# Nanobody design against TusB

The target was protein TusB from Enterobacterales.

Target sequence: MLHTLRHSPFQCDFSALLRMLGPDDDLLMLEDGVIAALSATESLRALQASGAALFALGDDLVARGLSRYIPVEIRLVDYNGFVALAVKNPQQMVW

Starting nanobody (both chains numbered sequentially): QVQLVESGGGLVQPGGSLRLSCAASGITGNVYQVGWYRQAPGKQRELVARSFSSDLINYADSVKGRFTISRDNDKSTVYLQMNSLKPEDTAVYYCNIFSTDKDTISLIESWGQGTQVTVSS

In silico complex, binder last:
Amino acid sequence: MLHTLRHSPFQCDFSALLRMLGPDDDLLMLEDGVIAALSATESLRALQASGAALFALGDDLVARGLSRYIPVEIRLVDYNGFVALAVKNPQQMVW
Amino acid sequence: QVQLVESGGGLVQPGGSLRLSCAASGITGNVYQVGWYRQAPGKQRELVARSFSSDLINYADSVKGRFTISRDNDKSTVYLQMNSLKPEDTAVYYCNIFSTDKDTISLIESWGQGTQVTVSS
């Protein structure tokens, strides 16, 4: 399943997202959701513990001035990569 | 099939420079991330540099200010300029490219075979 996180972990039901995420899921962080990917945060540690594949839309990090705070373990994608994630996953959940 | 071929490795003295190249072929879709990894004997492979765009480039702390990742406009060749080389930089260096396949609309992770860099007096 593709999970798209569009809101800051402080502005959504992030604990529900963490309960839903598993090793067969892809998580794409985009818009304000890219805040969850920042280095040395509890949200990032929790996401890494889920076993899901973690992605962030690189353009949204650039737009927010967050480019130097993203850990190397998060795979960056552009909009074409987002489309590929959507094609791969027939089911999607938005957060 | 995507194929990556690294070149430019070799033996160099401390303080020297090398430029690694990675020639890519068989890419059908968009290249959205390029990178260089390295692996020293008995150690895990580690990220050296990755580039998403000119405004989003990440370097390992150990190479910041000394190494520069770049690529050409068509994104078929990726470079790593390595300056002020140290013995600790001795490793096999691997090129890595993330792209899409335009026919299947899928993510592709591609790796080269590696090129040896040895920094020794």

All structures and outcomes here reflect a computational prediction of the interface, not laboratory measurements.

## CDR1 and CDR2 contacts

Trial 1 combined Y32→N in CDR1 with D55→E in CDR2. Binder Y32 had rested against target L76, V77 and D78, while binder D55 touched target V62 and hydrogen-bonded through its backbone to S67. The pair outperformed the start in silico and became the current lead. Binder N32 hydrogen-bonded to the side chain and backbone of target D78, which binder N30 stopped bonding to. E55 kept its predecessor's contacts, making the new bonds the likelier, though unisolated, cause.

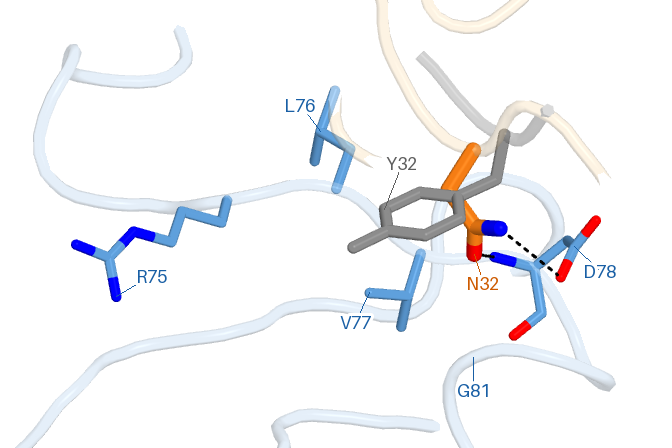
Y32→N near target L76, V77 and D78, with the old side chain gray, the new one orange and target residues blue. Dashes in these pictures mark polar contacts in a single prediction; the text goes by what most predictions agree on, which may be fewer bonds.

Trial 2 tested L56→M in CDR2, where the leucine nestled among target G58, L61, V62, S67 and L76. It was inferior to the current lead by the score. Methionine reached target I70 but lost G58, suggesting that the branched leucine fitted this largely hydrophobic patch better.

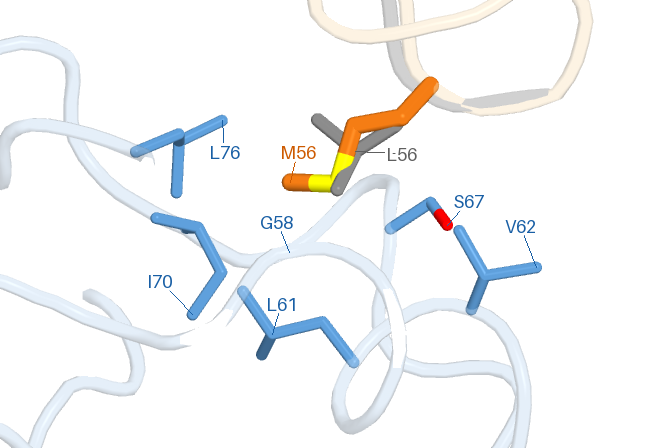
L56→M among target G58, L61, V62, S67, I70 and L76.

## Target N80 to A84 and the CDR2 patch

Trial 3 made T100→I and S106→N in CDR3. The threonine had leaned on target N80, and the serine grazed target A84. The variant underperformed in silico. Isoleucine still met N80 and the asparagine found no stable partner, so the contacts offered little explanation.

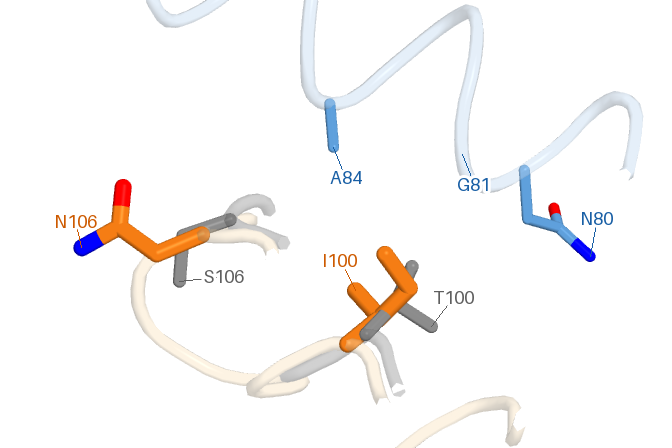
T100→I and S106→N near target N80, G81 and A84.

Trial 4 brought together N32→D, L56→D and F98→L. These binder residues had respectively bonded to target D78, filled the patch around target L61 and lain against target R75 from CDR3. The result was far inferior by the score. Binder D32 put a negative charge beside target D78, and binder D56 kept only target V62 and a hydrogen bond to S67. Charge repulsion and lost hydrophobic contact probably both contributed.

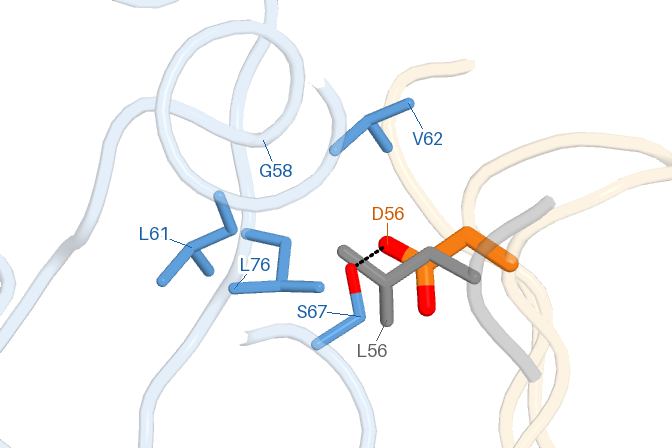
L56→D among target G58, L61, V62, S67 and L76.

## Around target R75 and L76

Trial 5 took F98→L alone, replacing the ring that lay against target R75. It outperformed the current lead in silico and took its place. Leucine kept that contact, and binder L107 gained one with target L85. The smaller side chain may have let CDR3 settle more closely.

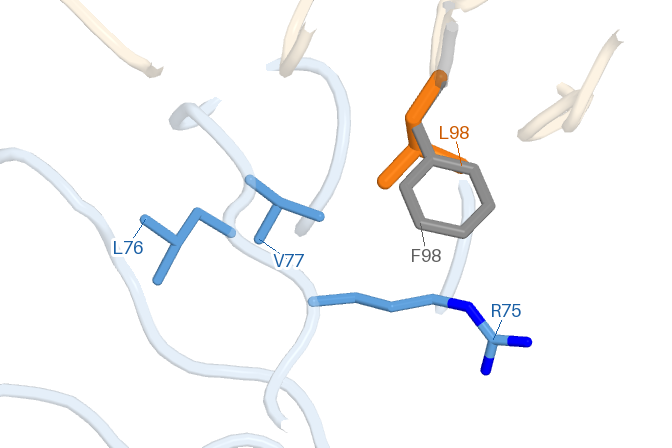
F98→L beside target R75, L76 and V77.

Trial 6 introduced N32→R, L56→V and S106→Q, at binder positions that had bonded to target D78, filled the L61 patch and brushed A84, respectively. The combination underperformed badly in silico. Arginine formed a salt bridge with D78 but lost the backbone bond, valine reached only target S67 and L76, and glutamine still just brushed A84. Binder N30 also left target N80. The salt bridge apparently could not offset these losses.

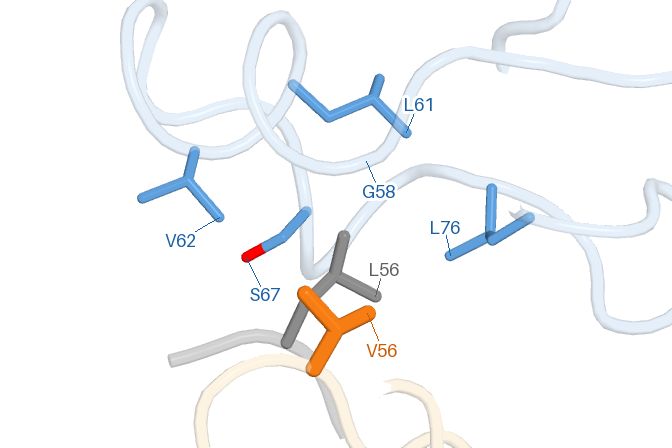
L56→V among target G58, L61, V62, S67 and L76.

In trial 7, E109→D shortened the CDR3 residue that formed a salt bridge with target R75. It was about level with the current lead by the score and was not kept. The bridge survived and binder N96 added a hydrogen bond to R75, so either acid seemed adequate.

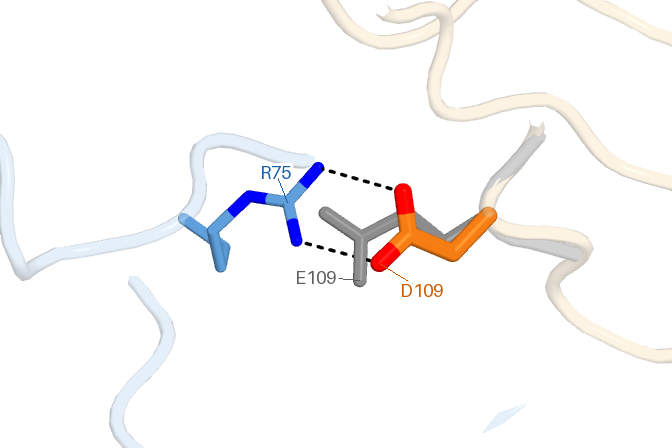
E109→D beside target R75.

## Contacts across the three loops

Trial 8 combined N30→W, L56→Y and I105→V. Binder N30 had hydrogen-bonded to target N80, binder L56 sat in its patch, and binder I105 touched target V87. This design was inferior by the score. Tryptophan touched N80 without bonding, tyrosine lost target G58 and S67, and valine retained V87. Binder N32 and E55 each lost a hydrogen bond too, perhaps because the bulky rings displaced their loops.

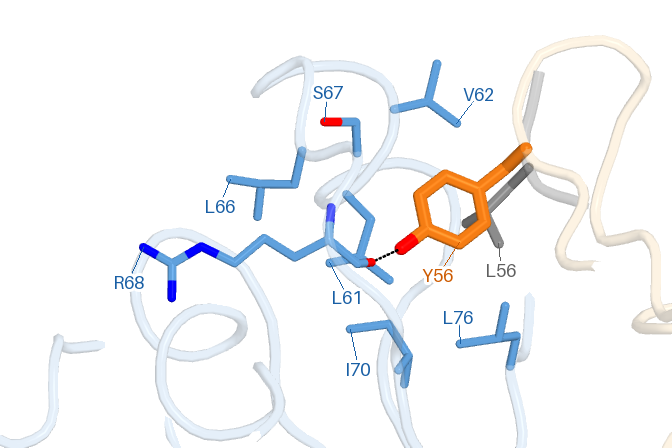
L56→Y near target L61, V62, S67 and L76.

Trial 9 altered CDR2 with R50→G, F52→L and E55→D. The arginine had bonded to the backbone of target P71 and I74, the phenylalanine spanned target G58, D59 and L76 to D78, and the glutamate met target V62 and S67. In silico, the variant underperformed by a wide margin. Glycine had no lasting contact, leucine kept only L76 and V77, and aspartate scarcely reached S67. Shrinking all three probably removed much of the loop's grip.

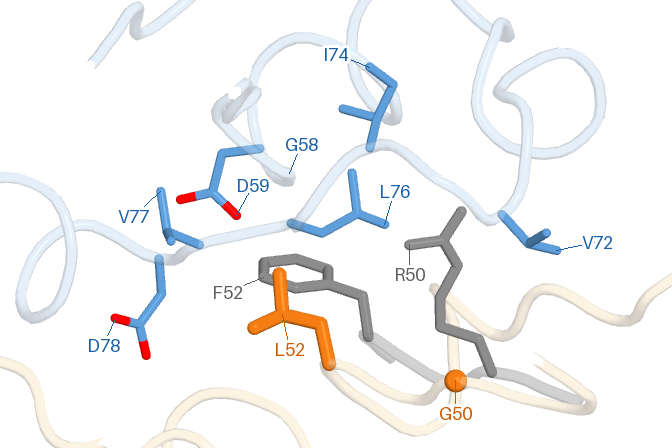
F52→L and R50→G near target G58, D59, I74, L76, V77 and D78.

## CDR1 and the target's R75 to G81 stretch

Trial 10 applied the reversion N32→Y, replacing the asparagine that bonded twice to target D78. It proved far inferior by the score. Tyrosine spread over target V77, D78, N80 and G81 and bonded to the G81 backbone, but both D78 bonds vanished, as did binder N30's bond to N80. Well-placed hydrogen bonds seemed to matter more here than contact area.

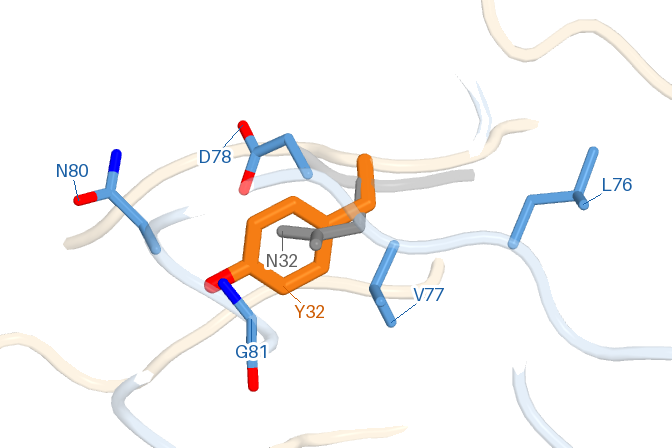
N32→Y near target V77, D78, N80 and G81.

Trial 11 joined N32→R, I105→Q and E109→D, whose original residues had engaged target D78, V87 and R75, respectively. It underperformed heavily in silico. The prediction could not place the nanobody reliably, leaving no contacts to interpret. E109→D had been neutral alone, so the other two mutations were the likelier causes.

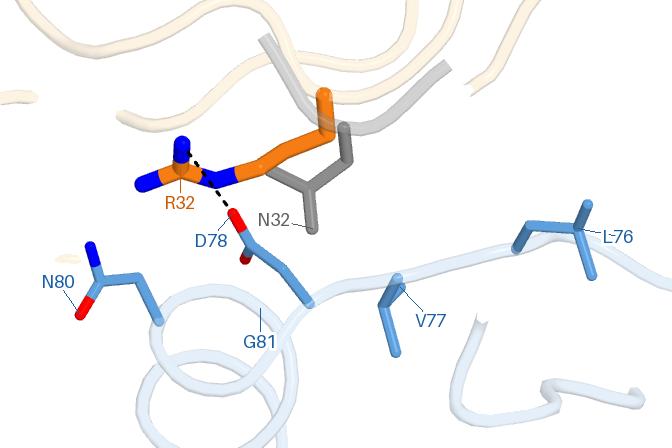
N32→R near target V77, D78, N80 and G81.

Trial 12 made N30→S, Q33→E and E109→D. Binder N30 had bonded to target N80, binder Q33 to the backbone of target L76, and binder E109 to target R75. The design was superior by the score, and all three mutations entered the current lead. Serine bonded to both target D78 and N80. Binder E33 kept the L76 bond and joined binder D109 in forming salt bridges with R75, to which binder N96 also bonded. This richer polar network plausibly helped, although neither CDR1 mutation was tested alone.

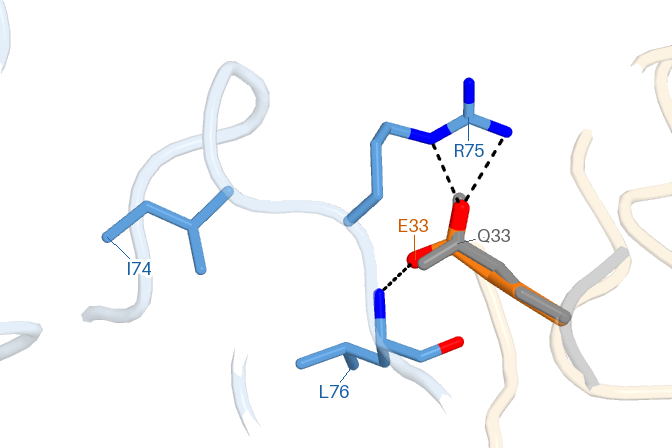
Q33→E beside target I74, R75 and L76.

Trial 13 paired S30→D with N32→Y, replacing two binder residues that hydrogen-bonded to target D78. By the score, it was far inferior to the current lead. Aspartate kept a bond to target N80 but brought like charge close to D78, while tyrosine again bonded to target G81 instead. Leaving D78 without either partner probably explained the drop.

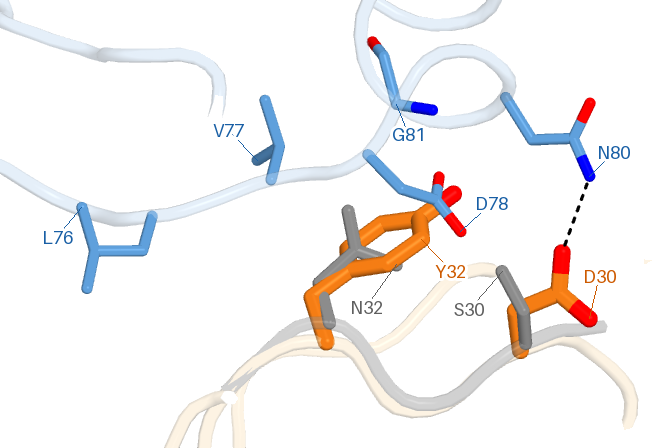
N32→Y and S30→D near target V77, D78, N80 and G81.

Trial 14 isolated N32→D, at the binder residue touching target V77 and bonding twice to D78. It underperformed in silico. Aspartate preserved the backbone bond but lost the side-chain one. With nearly the same shape as asparagine, it likely suffered from exchanging a hydrogen-bond donor for a repelling charge.

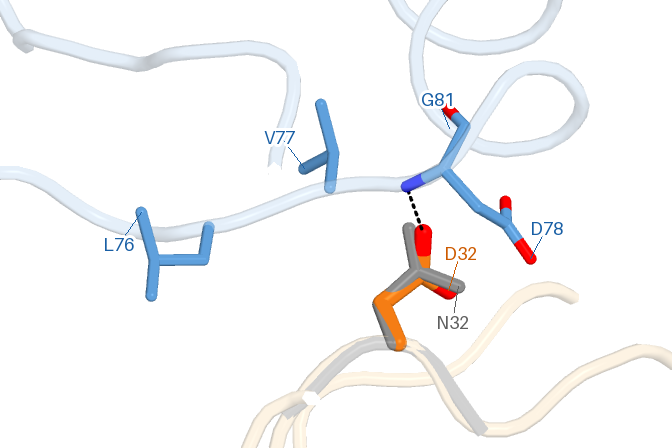
N32→D near target L76, V77 and D78.

Trial 15 tried N32→I at that same partner of target V77 and D78. The mutation was inferior by the score. Isoleucine touched both residues but had no polar group to offer, and binder S30 lost its D78 bond as well. Hydrophobic contact appeared a poor substitute here.

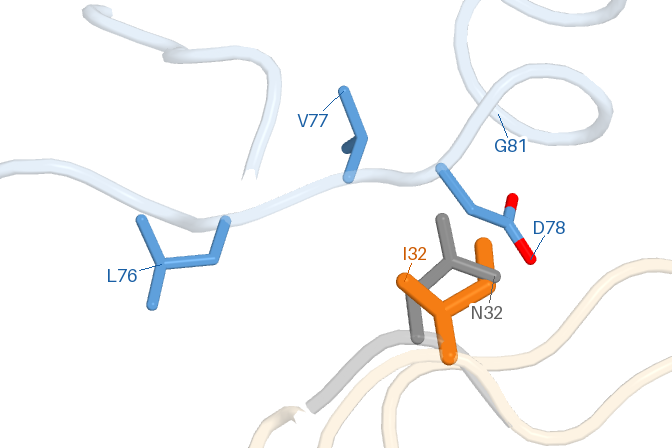
N32→I near target L76, V77 and D78.

## CDR3 and CDR2 contacts

Trial 16 combined T100→W, where threonine touched target N80, with D109→N, where aspartate paired with target R75. The variant underperformed in silico. Tryptophan bonded to the N80 backbone, but binder S30 lost its bond to that residue, and the asparagine offered R75 a hydrogen bond in place of a salt bridge. Either loss could have been responsible.

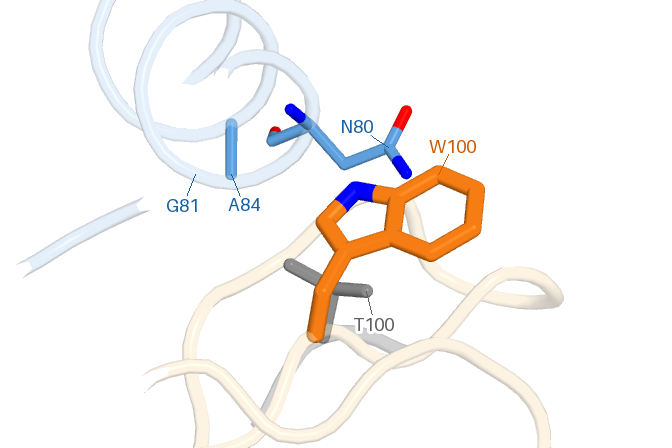
T100→W near target N80, G81 and A84.

Trial 17 made F52→L and I105→R. The phenylalanine had covered target G58, D59 and L76 to D78, and the isoleucine met target V87. The pair was inferior by the score. Leucine no longer reached D59 or D78, while arginine kept V87 but placed a charge by a hydrophobic residue. Binder S30 also lost its D78 bond. Reduced coverage may have hurt, but the two effects were not separated.

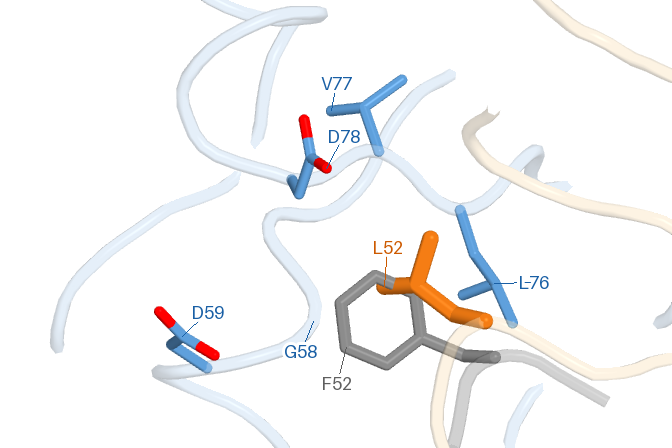
F52→L near target G58, D59, L76, V77 and D78.

Trial 18 tested S53→F at a CDR2 residue that only skimmed target V62. It underperformed the current lead in silico. The ring made just glancing contact with target D78, and binder N58 lost its bond to the target S67 backbone. The added bulk may have nudged the loop while gaining little.

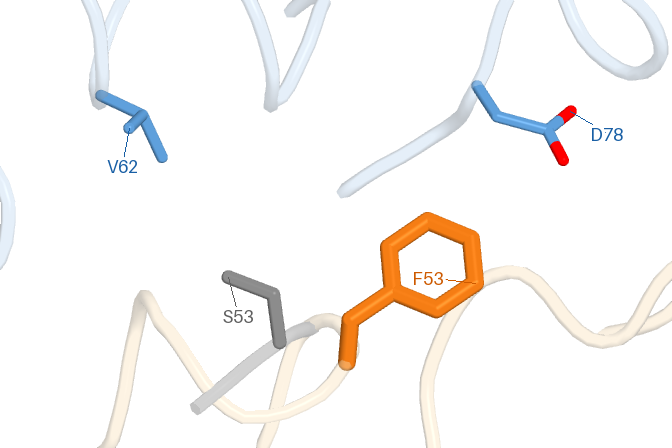
S53→F near target V62 and D78.

## What the predictions favored

The best design came from trial 12 and carried N30→S, Y32→N, Q33→E, D55→E, F98→L and E109→D. It was far superior to the start by the score, with a confidently predicted interface.

Final sequence: QVQLVESGGGLVQPGGSLRLSCAASGITGSVNEVGWYRQAPGKQRELVARSFSSELINYADSVKGRFTISRDNDKSTVYLQMNSLKPEDTAVYYCNILSTDKDTISLIDSWGQGTQVTVSS

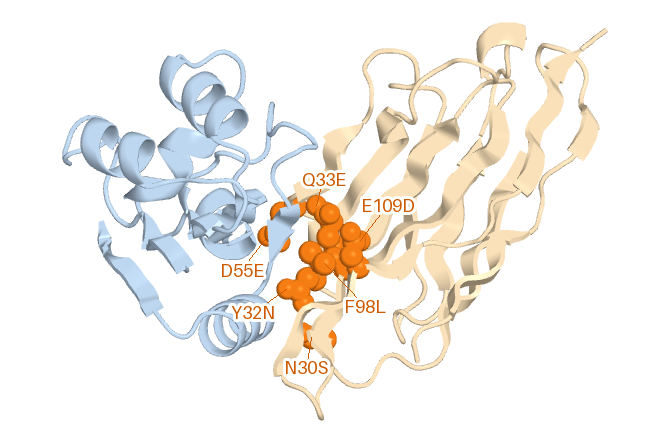
The final complex, with the target pale blue, the binder pale orange and side chains that differ from the start as orange spheres.

At target D78 and N80, the predictions favored small, neutral hydrogen-bonding partners: serine at binder position 30 and especially asparagine at 32. Around target R75, they favored acids at binder positions 33 and 109, with leucine rather than phenylalanine at 98.

Binder L56 suited the hydrophobic patch around target L61, V62 and L76 better than any replacement tried. The best design also kept binder F52 across target L76 to D78, binder R50 bonded to the target backbone, and binder I105 and L107 against the helix bearing target L85 and V87, though none of these was tested alone.

The predictions argued against acids beside target D78, large or purely hydrophobic residues at binder position 32, a bulky ring at 53, and shrinking several CDR2 contact residues together.